Scientist: This site on a DUF3806 domain-containing protein from Pseudoalteromonas mixes oily side chains with acidic and polar ones. How does a binder cover the first kind without depriving the second of partners? Ours is an 80-residue helical minibinder.

The target: MTQIQQLNQLMSDSVQDAITYIENVSEQKVELNVEGLKQLDLTLDELAKEHQQSALDNKTLFTVSTMFGAFIGELFKGQRGGEWFLDDSDPAAPFIVLNYAGKSYPFASVCFEKIVNNADISVCKYFELALENKSK

The starting binder: NDEDKDFEKLAERTIKMLNEAIKLLRKSPGADEEELELLRYMRSVAVFAFINPNGKDKKQYFEIFKVAEDYAEKILKKLQ

Predicted starting complex, target first:
């Protein structure tokens, strides 16, 4: 597999991981759609509360952010298109973006920020603004 | 060169084993959530290392892949 194929496969597998995770926590069926995104946002709310009470370890934060970012990004890609890219400009801190229409959408990083720094972030709202591609 | 081909072979084998271990563990009754989380973490790290070799030298990447492969093999044997 090429590097691009490996990244795309990771994102695809990570969507299934995200669905499984959210279904286990919510005990509700989850699909790759806007209703599933609402459940994902609620799950991030709970993870942010958990992190504030007792800091989650870095492996957990990285894994959850990556798989939830994959869910949001694949949902966006299904509606608009785009291509996954690993930004390695800082090789000690690479991060995933979805490139679309001249913009880079760091969906995994937004999930991380919600959990760690700003629980008021709504990934549903972020997704809606990204779909408009006119954010202002 | 031969070292680059060995690296790619090890990386592909490691990622394949991690994916298989995740698949089987997820289906197992009473699956250990901490083991599953670690496998997912190692898979993401392995894929990122394969794409972005600039973050570490190749010896460090060989060690990362070997540790991940050994853990995936342990999980796969446990699930038999």
């Amino acid at each position: 597999m090429t590097q691009i194929q490996q990244l795309n496969q990771l994102m695809s597998d990570s969507v299934q991981d995200a669905i499984t995770y959210i279904e286990n926590v919510s005990e509700q069926k989850v699909e790759l759609n806007v209703e599933g995104l609402k459940q994902l946002d609620l799950t991030l709310d709970e993870l942010a509360k958990e992190h504030q009470q007792s800091a989650l370890d870095n492996k957990t934060l990285f894994t959850v952010s990556t798989m939830f970012g994959a869910f949001i990004g694949e949902l966006f890609k299904g509606q608009r298109g785009g291509e996954w890219f690993l930004d390695d400009s800082d090789p000690a801190a690479p991060f995933i973006v979805l490139n679309y229409a001249g913009k880079s959408y760091p969906f995994a990083s937004v999930c991380f920020e919600k959990i760690v720094n700003n629980a008021d972030i709504s990934v549903c709202k972020y997704f809606e603004l990204a779909l408009e591609n006119k954010s202002k | 060169n031969d070292e680059d081909k060995d690296f790619e072979k090890l990386a592909e084998r490691t990622i394949k084993m991690l994916n298989e271990a995740i698949k089987l563990l997820r289906k197992s009754p009473g699956a250990d959530e901490e083991e599953l989380e670690l496998l997912r973490y190692m898979r993401s790290v392995a894929v990122f290392a394969f794409i972005n070799p600039n973050g570490k030298d190749k010896k460090q990447y060989f060690e990362i892949f070997k540790v991940a492969e050994d853990y995936a093999e342990k999980i796969l044997k446990k699930l038999q």

Colleague: Mostly with its second helix, which lies across target L10, F62 and L86, while its first helix reaches the target's N-terminal region. All the structures and binding outcomes here are computed, and none is measured. We compare each design with the baseline, the best one so far, and substitutions always refer to the binder.

Scientist: What does I22K do?

Colleague: Computed binding goes down sharply. I22, in the first helix, only grazes target D17. Lysine might seem a natural partner for that acid, but no reliable complex emerges. Perhaps isoleucine supports the binder's own fold; the contacts don't say.

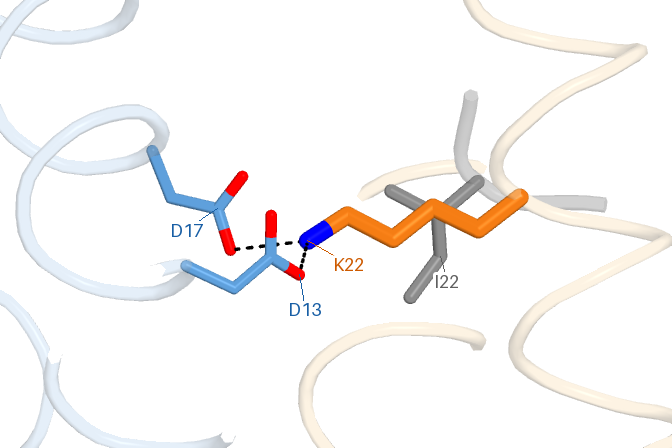
I22K near target D13 and D17, with the old side chain gray, the new one orange and target residues blue. Here and below, any dashes link polar atoms that lie close in one sampled model; the text follows the consensus of the predictions, so the two can differ.

Scientist: And F48W/N52H/G55L?

Colleague: That design is a far poorer predicted binder, with no trustworthy pose. In the baseline, F48 nestles among target L10, F62, L86 and I96, N52 meets target D88, and loop residue G55 skims target P91. All three grow, so crowding is plausible, but we can't single one out.

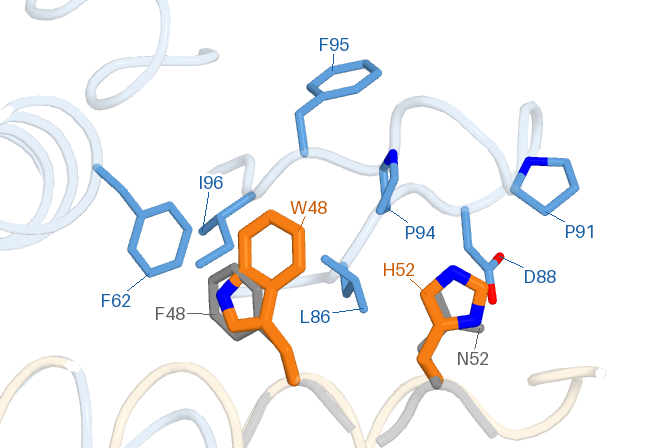
F48W/N52H beside target F62, L86, D88 and I96.

Scientist: What about F48V alone?

Colleague: It underperforms badly in silico, and its placement is uncertain. Valine is still hydrophobic, but probably too short to span the patch that the phenyl ring covers.

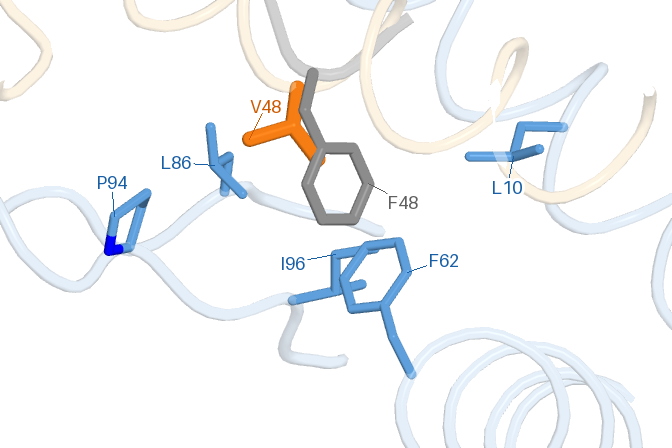
F48V among target L10, F62, L86 and I96.

Scientist: How does E12Y/I15T/R43A fare?

Colleague: It is far inferior by the score, with no dependable pose. It removes the carboxylate that hydrogen-bonds to the backbone of target M1, alters a light touch on target Q6, and deletes the arginine that lies against target L10 and pairs with D17. Any of these could matter.

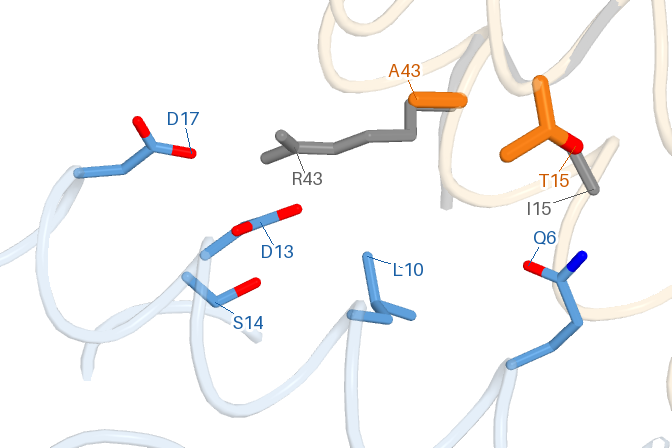
R43A/I15T laid onto the earlier design's pose, near target Q6, L10 and D17.

Scientist: And E12R/L38F/V47L?

Colleague: Computed binding again falls steeply, and the docking is unresolved. The charge beside target M1 reverses, L38 grows at the fringe near target K59, and V47 lengthens where it already meets target Q6 and L10. Charge and bulk are both suspects.

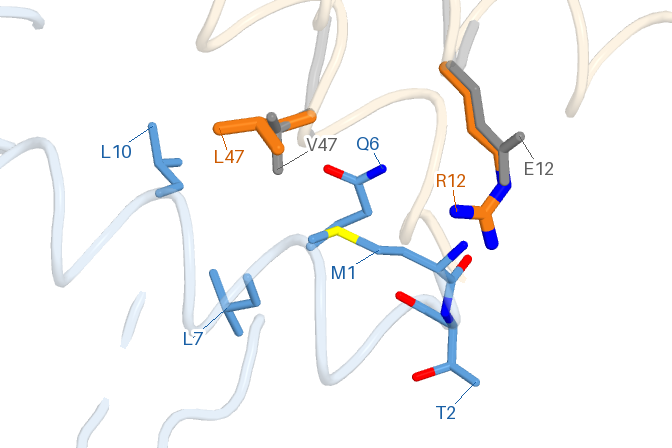
V47L/E12R laid onto the earlier design's pose, near target M1, Q6 and L10.

Scientist: What happens with I15S/Y41F/N52R?

Colleague: It is a poorer predicted binder. Position 15 shrinks beside target Q6, Y41 loses its hydroxyl by target K59 and F62, and position 52 turns positive near target D88. Without a credible pose, we can't tell whether a salt bridge forms there.

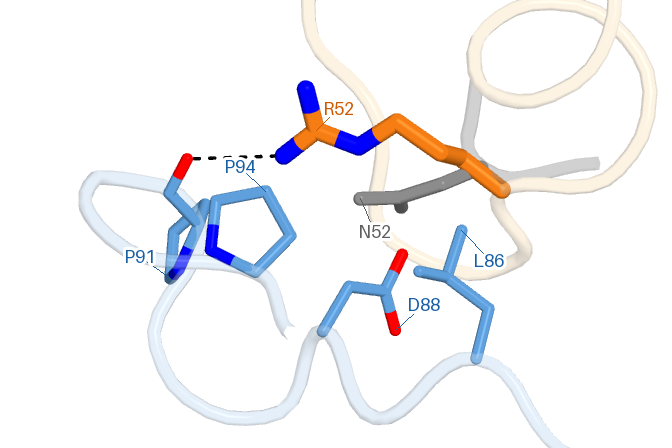
N52R near target L86, D88 and P91.

Scientist: What about R43Q by itself?

Colleague: It is computed to be strongly unfavorable, leaving no convincing complex. Glutamine can hydrogen-bond, but cannot replace the salt bridge to target D17. I infer that this acidic stretch wants a positive charge opposite it.

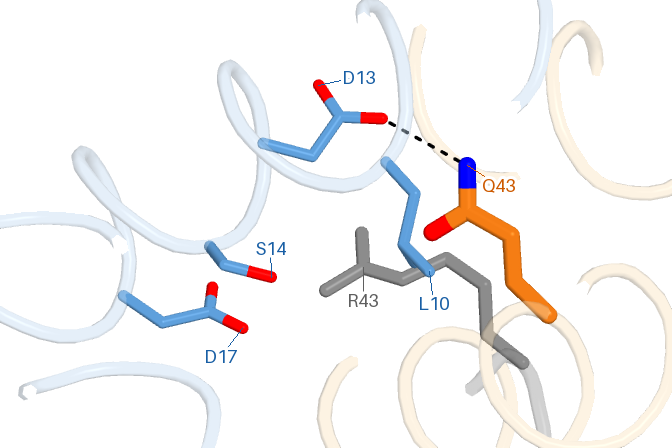
R43Q facing target L10, D13 and D17.

Scientist: And R43A/I51V/N52H?

Colleague: It underperforms by a wide margin in silico, with no settled pose. Losing R43's charge could be enough, judging from R43Q. That leaves us unable to assess trimming I51, against target Q3, L7 and L86, or placing histidine by target D88.

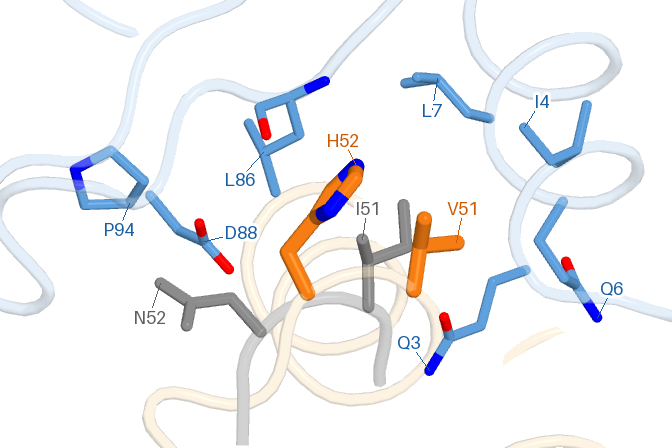
N52H/I51V laid onto the earlier design's pose, near target Q3, L7, L86 and D88.

Scientist: How about R40P/Y41W/F50E?

Colleague: That is far inferior by the score, and cannot be placed with confidence. Proline removes a salt bridge to target D17 and may distort the second helix. Meanwhile, the ring by target K59 and F62 enlarges, and an acid replaces the ring against target Q3 and Q6. Their effects are inseparable here.

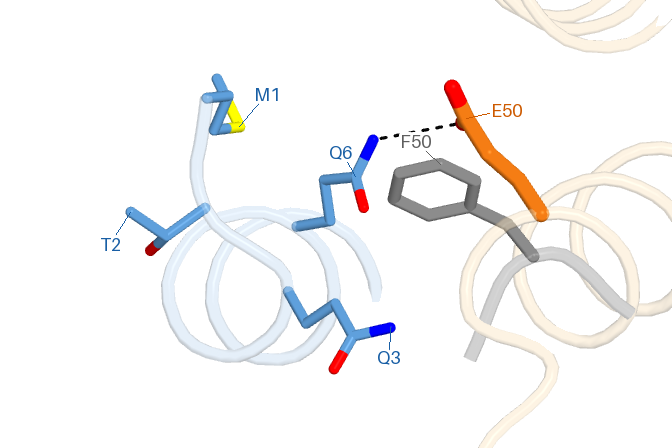
F50E beside target Q3 and Q6.

Scientist: What does I51V do alone?

Colleague: Computed binding goes up, and this becomes the baseline. Valine keeps target Q3 and L86 but releases L7, while binder F48 loses touch with target I96. A smaller hydrophobe may let the helix seat more comfortably, though lost contacts hardly explain a gain. Its earlier appearance in a triple substitution concealed this benefit.

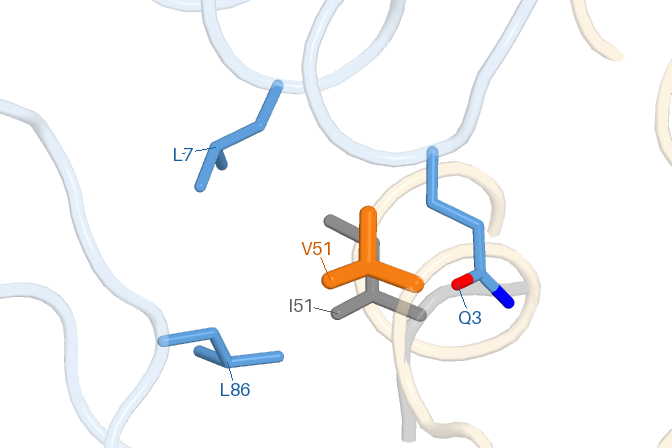
I51V among target Q3, L7 and L86.

Scientist: And F50I on that baseline?

Colleague: It underperforms in silico. The backbone hydrogen bond to target Q3 survives, but the side chain no longer rests on Q3 and Q6, and binder L38 leaves target K59. A broad ring seems to cover those glutamines better than a branched chain does.

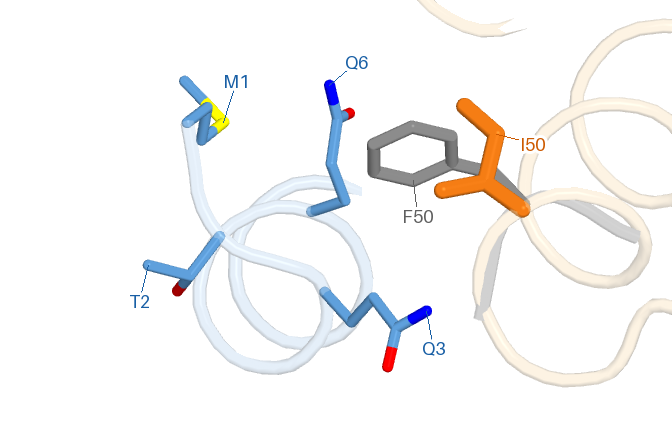
F50I next to target Q3 and Q6.

Scientist: What about R43K?

Colleague: Computed binding is essentially unchanged, so arginine stays. In this baseline R43 pairs with both target D13 and D17. Lysine keeps D13 and the contact with target L10. Set beside R43Q, this suggests that a positive charge on a long stem matters more than pairing with both acids.

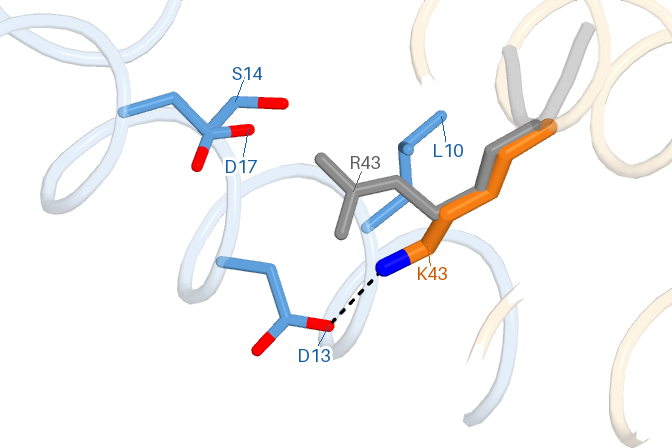
R43K facing target L10, D13 and D17.

Scientist: And E37P?

Colleague: It is a much poorer predicted binder, lacking a reliable pose. E37 sits near the like charge of target D57, but also hydrogen-bonds to target T60 and touches T63. Proline cannot make that bond and constrains the helix backbone, either of which might outweigh relief from repulsion.

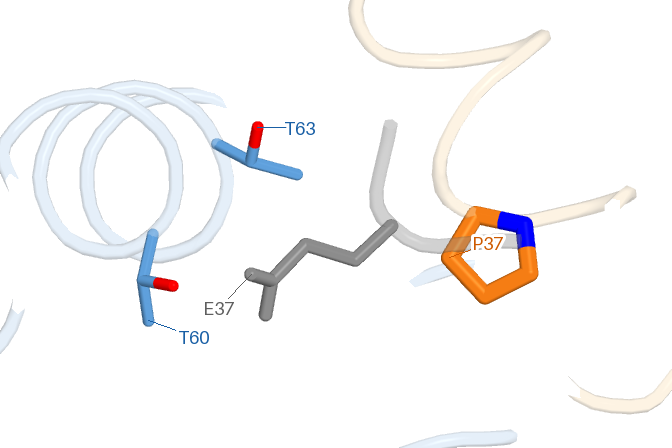
E37P beside target T60 and T63.

Scientist: How does N19R fare?

Colleague: It outperforms the baseline by a large margin in silico and replaces it. Asparagine scarcely reaches target D13 from the first helix. Arginine forms a salt bridge with it, hydrogen-bonds to target Q6 and lies along Q9, while binder S44 picks up target L10. Length and charge together apparently turn a marginal position into an anchor.

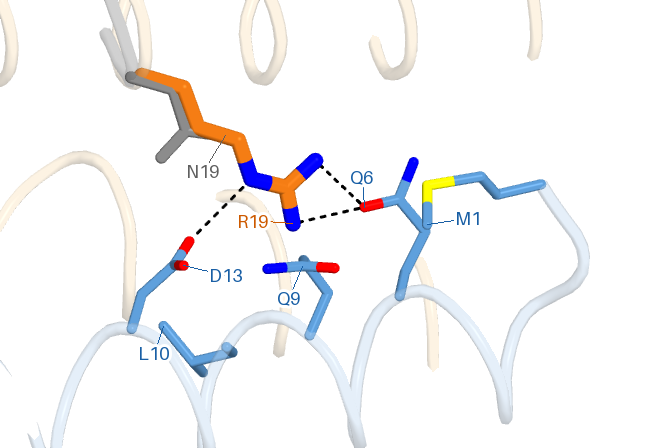
N19R with target Q6, Q9 and D13.

Scientist: What about D57Y, at the binder's own position 57?

Colleague: It is inferior by the score. This loop aspartate has no lasting target contact, whereas tyrosine reaches target P94. The added contact doesn't explain the decline; perhaps aspartate helps shape the loop.

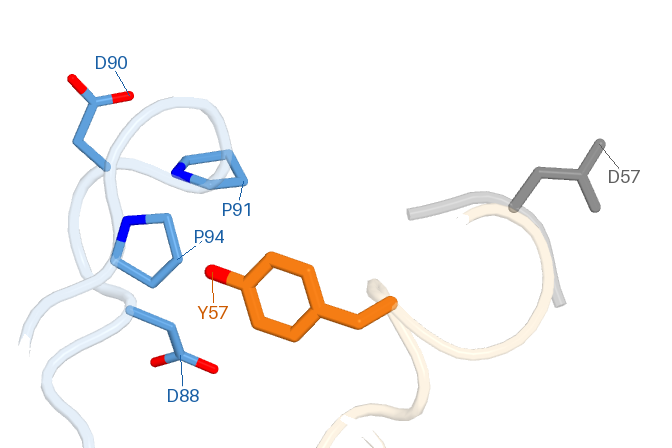
D57Y near target P91 and P94, with the old binder laid onto the new pose.

Scientist: And F48K/F50N/N52M?

Colleague: Computed binding drops heavily. K48 touches target L86 and I96 but abandons L10 and F62. N50 trades ring packing for a hydrogen bond to target Q6, and M52 leaves target D88 for P91. Binder I15 loses its packing on Q6, and R19 its hydrogen bond there. Losing two aromatic rings is a likely cause, though their shares are unclear.

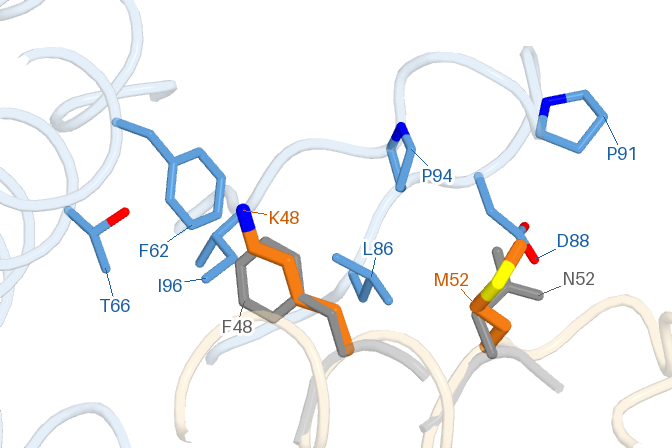
F48K/N52M near target F62, L86, D88, P91 and I96.

Scientist: What does F48K do by itself?

Colleague: It too is computed to be highly unfavorable, so it suffices for a large loss. Lysine again misses target L10 and F62, and binder S44 also loses L10. A new salt bridge from binder R43 to target D13 doesn't compensate. A thin, charged chain seems a poor cover for this oily patch.

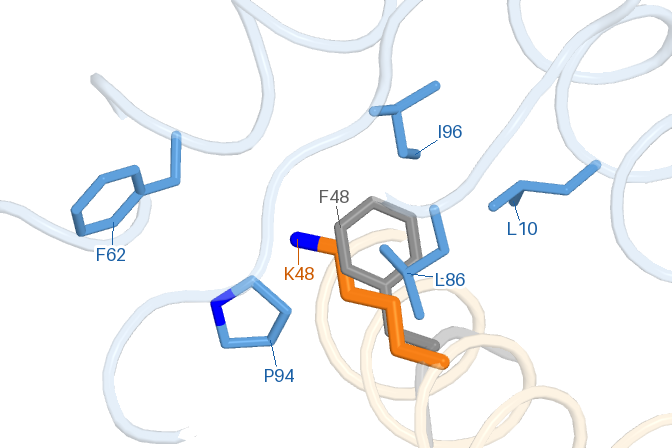
F48K among target L10, F62, L86 and I96.

Scientist: How about R19I/E37D/Y41F?

Colleague: It is a far poorer predicted binder. I19 gives up the salt bridge to target D13 and hydrogen bond to Q6, the shorter D37 loses target T60, and binder R43 shifts from target D17 to D13. F41 still contacts target K59 and F62, so I suspect the lost polar links, although no substitution is isolated.

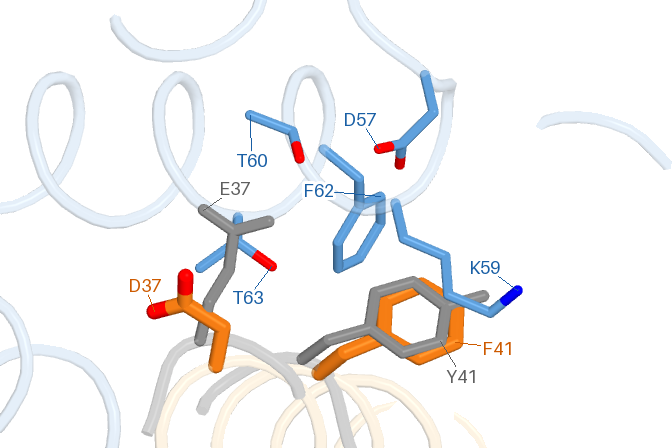
Y41F/E37D near target K59, T60, F62 and T63.

Scientist: And E12D/P53I/E73K?

Colleague: It is superior by the score and becomes the baseline. D12 keeps the backbone bond to target M1 and adds one to Q6, which binder R19 relinquishes. I53, like proline, only brushes target Q3, and K73, in the third helix, makes no steady contact. Elsewhere, binder F50 gains target T2, N54 hydrogen-bonds to Q3, and K56 pairs with D88. Removing proline may let the neighboring loop settle, but the credit belongs to the set.

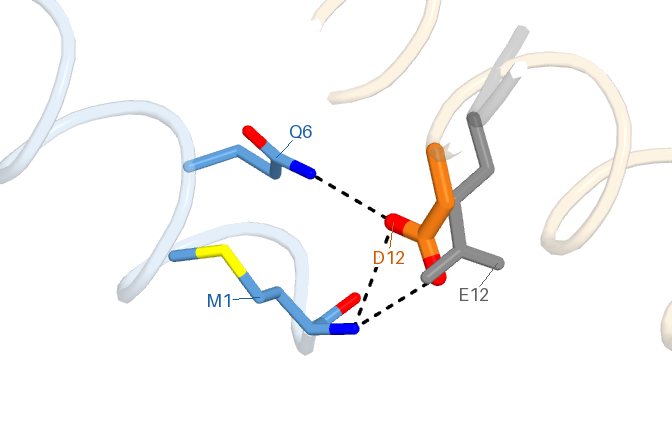
E12D beside target M1 and Q6.

Scientist: Which design is best overall?

Colleague: That one. It carries E12D/N19R/I51V/P53I/E73K and is a far better predicted binder than the start, with a confidently modelled interface.

Its sequence: NDEDKDFEKLADRTIKMLREAIKLLRKSPGADEEELELLRYMRSVAVFAFVNINGKDKKQYFEIFKVAEDYAKKILKKLQ

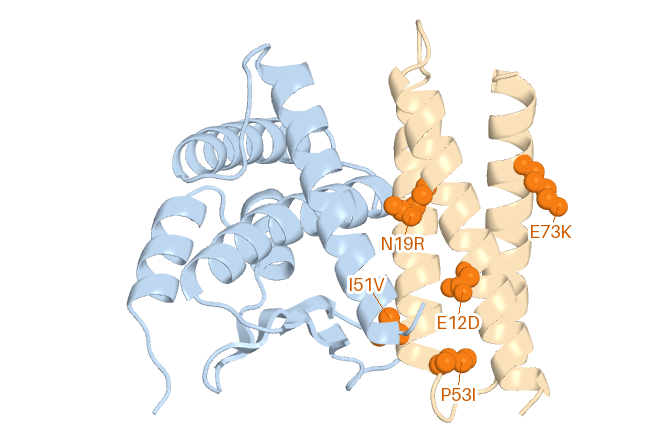
The final complex, with the target pale blue, the binder pale orange and side chains that differ from the start as orange spheres.

Scientist: So what does this target want from a binder?

Colleague: The predictions favor a hydrophobic center with charged partners around it. On the binder, that means phenylalanine at 48 over target L10, F62 and L86, a compact valine at 51, and a ring at 50 against target Q3 and Q6. Target D13 and D17 call for long positive side chains: arginine at binder 19, and arginine or lysine at 43. Binder D12, E37, R40, Y41 and V47 complete the interface, though their individual worth is less certain.

The predictions disfavor shrinking or charging binder position 48, neutralizing 43, and putting proline at 37, lysine at 22 or tyrosine at 57. They favor side chains that fit the local shape and charge, and an extra contact alone is no assurance of that.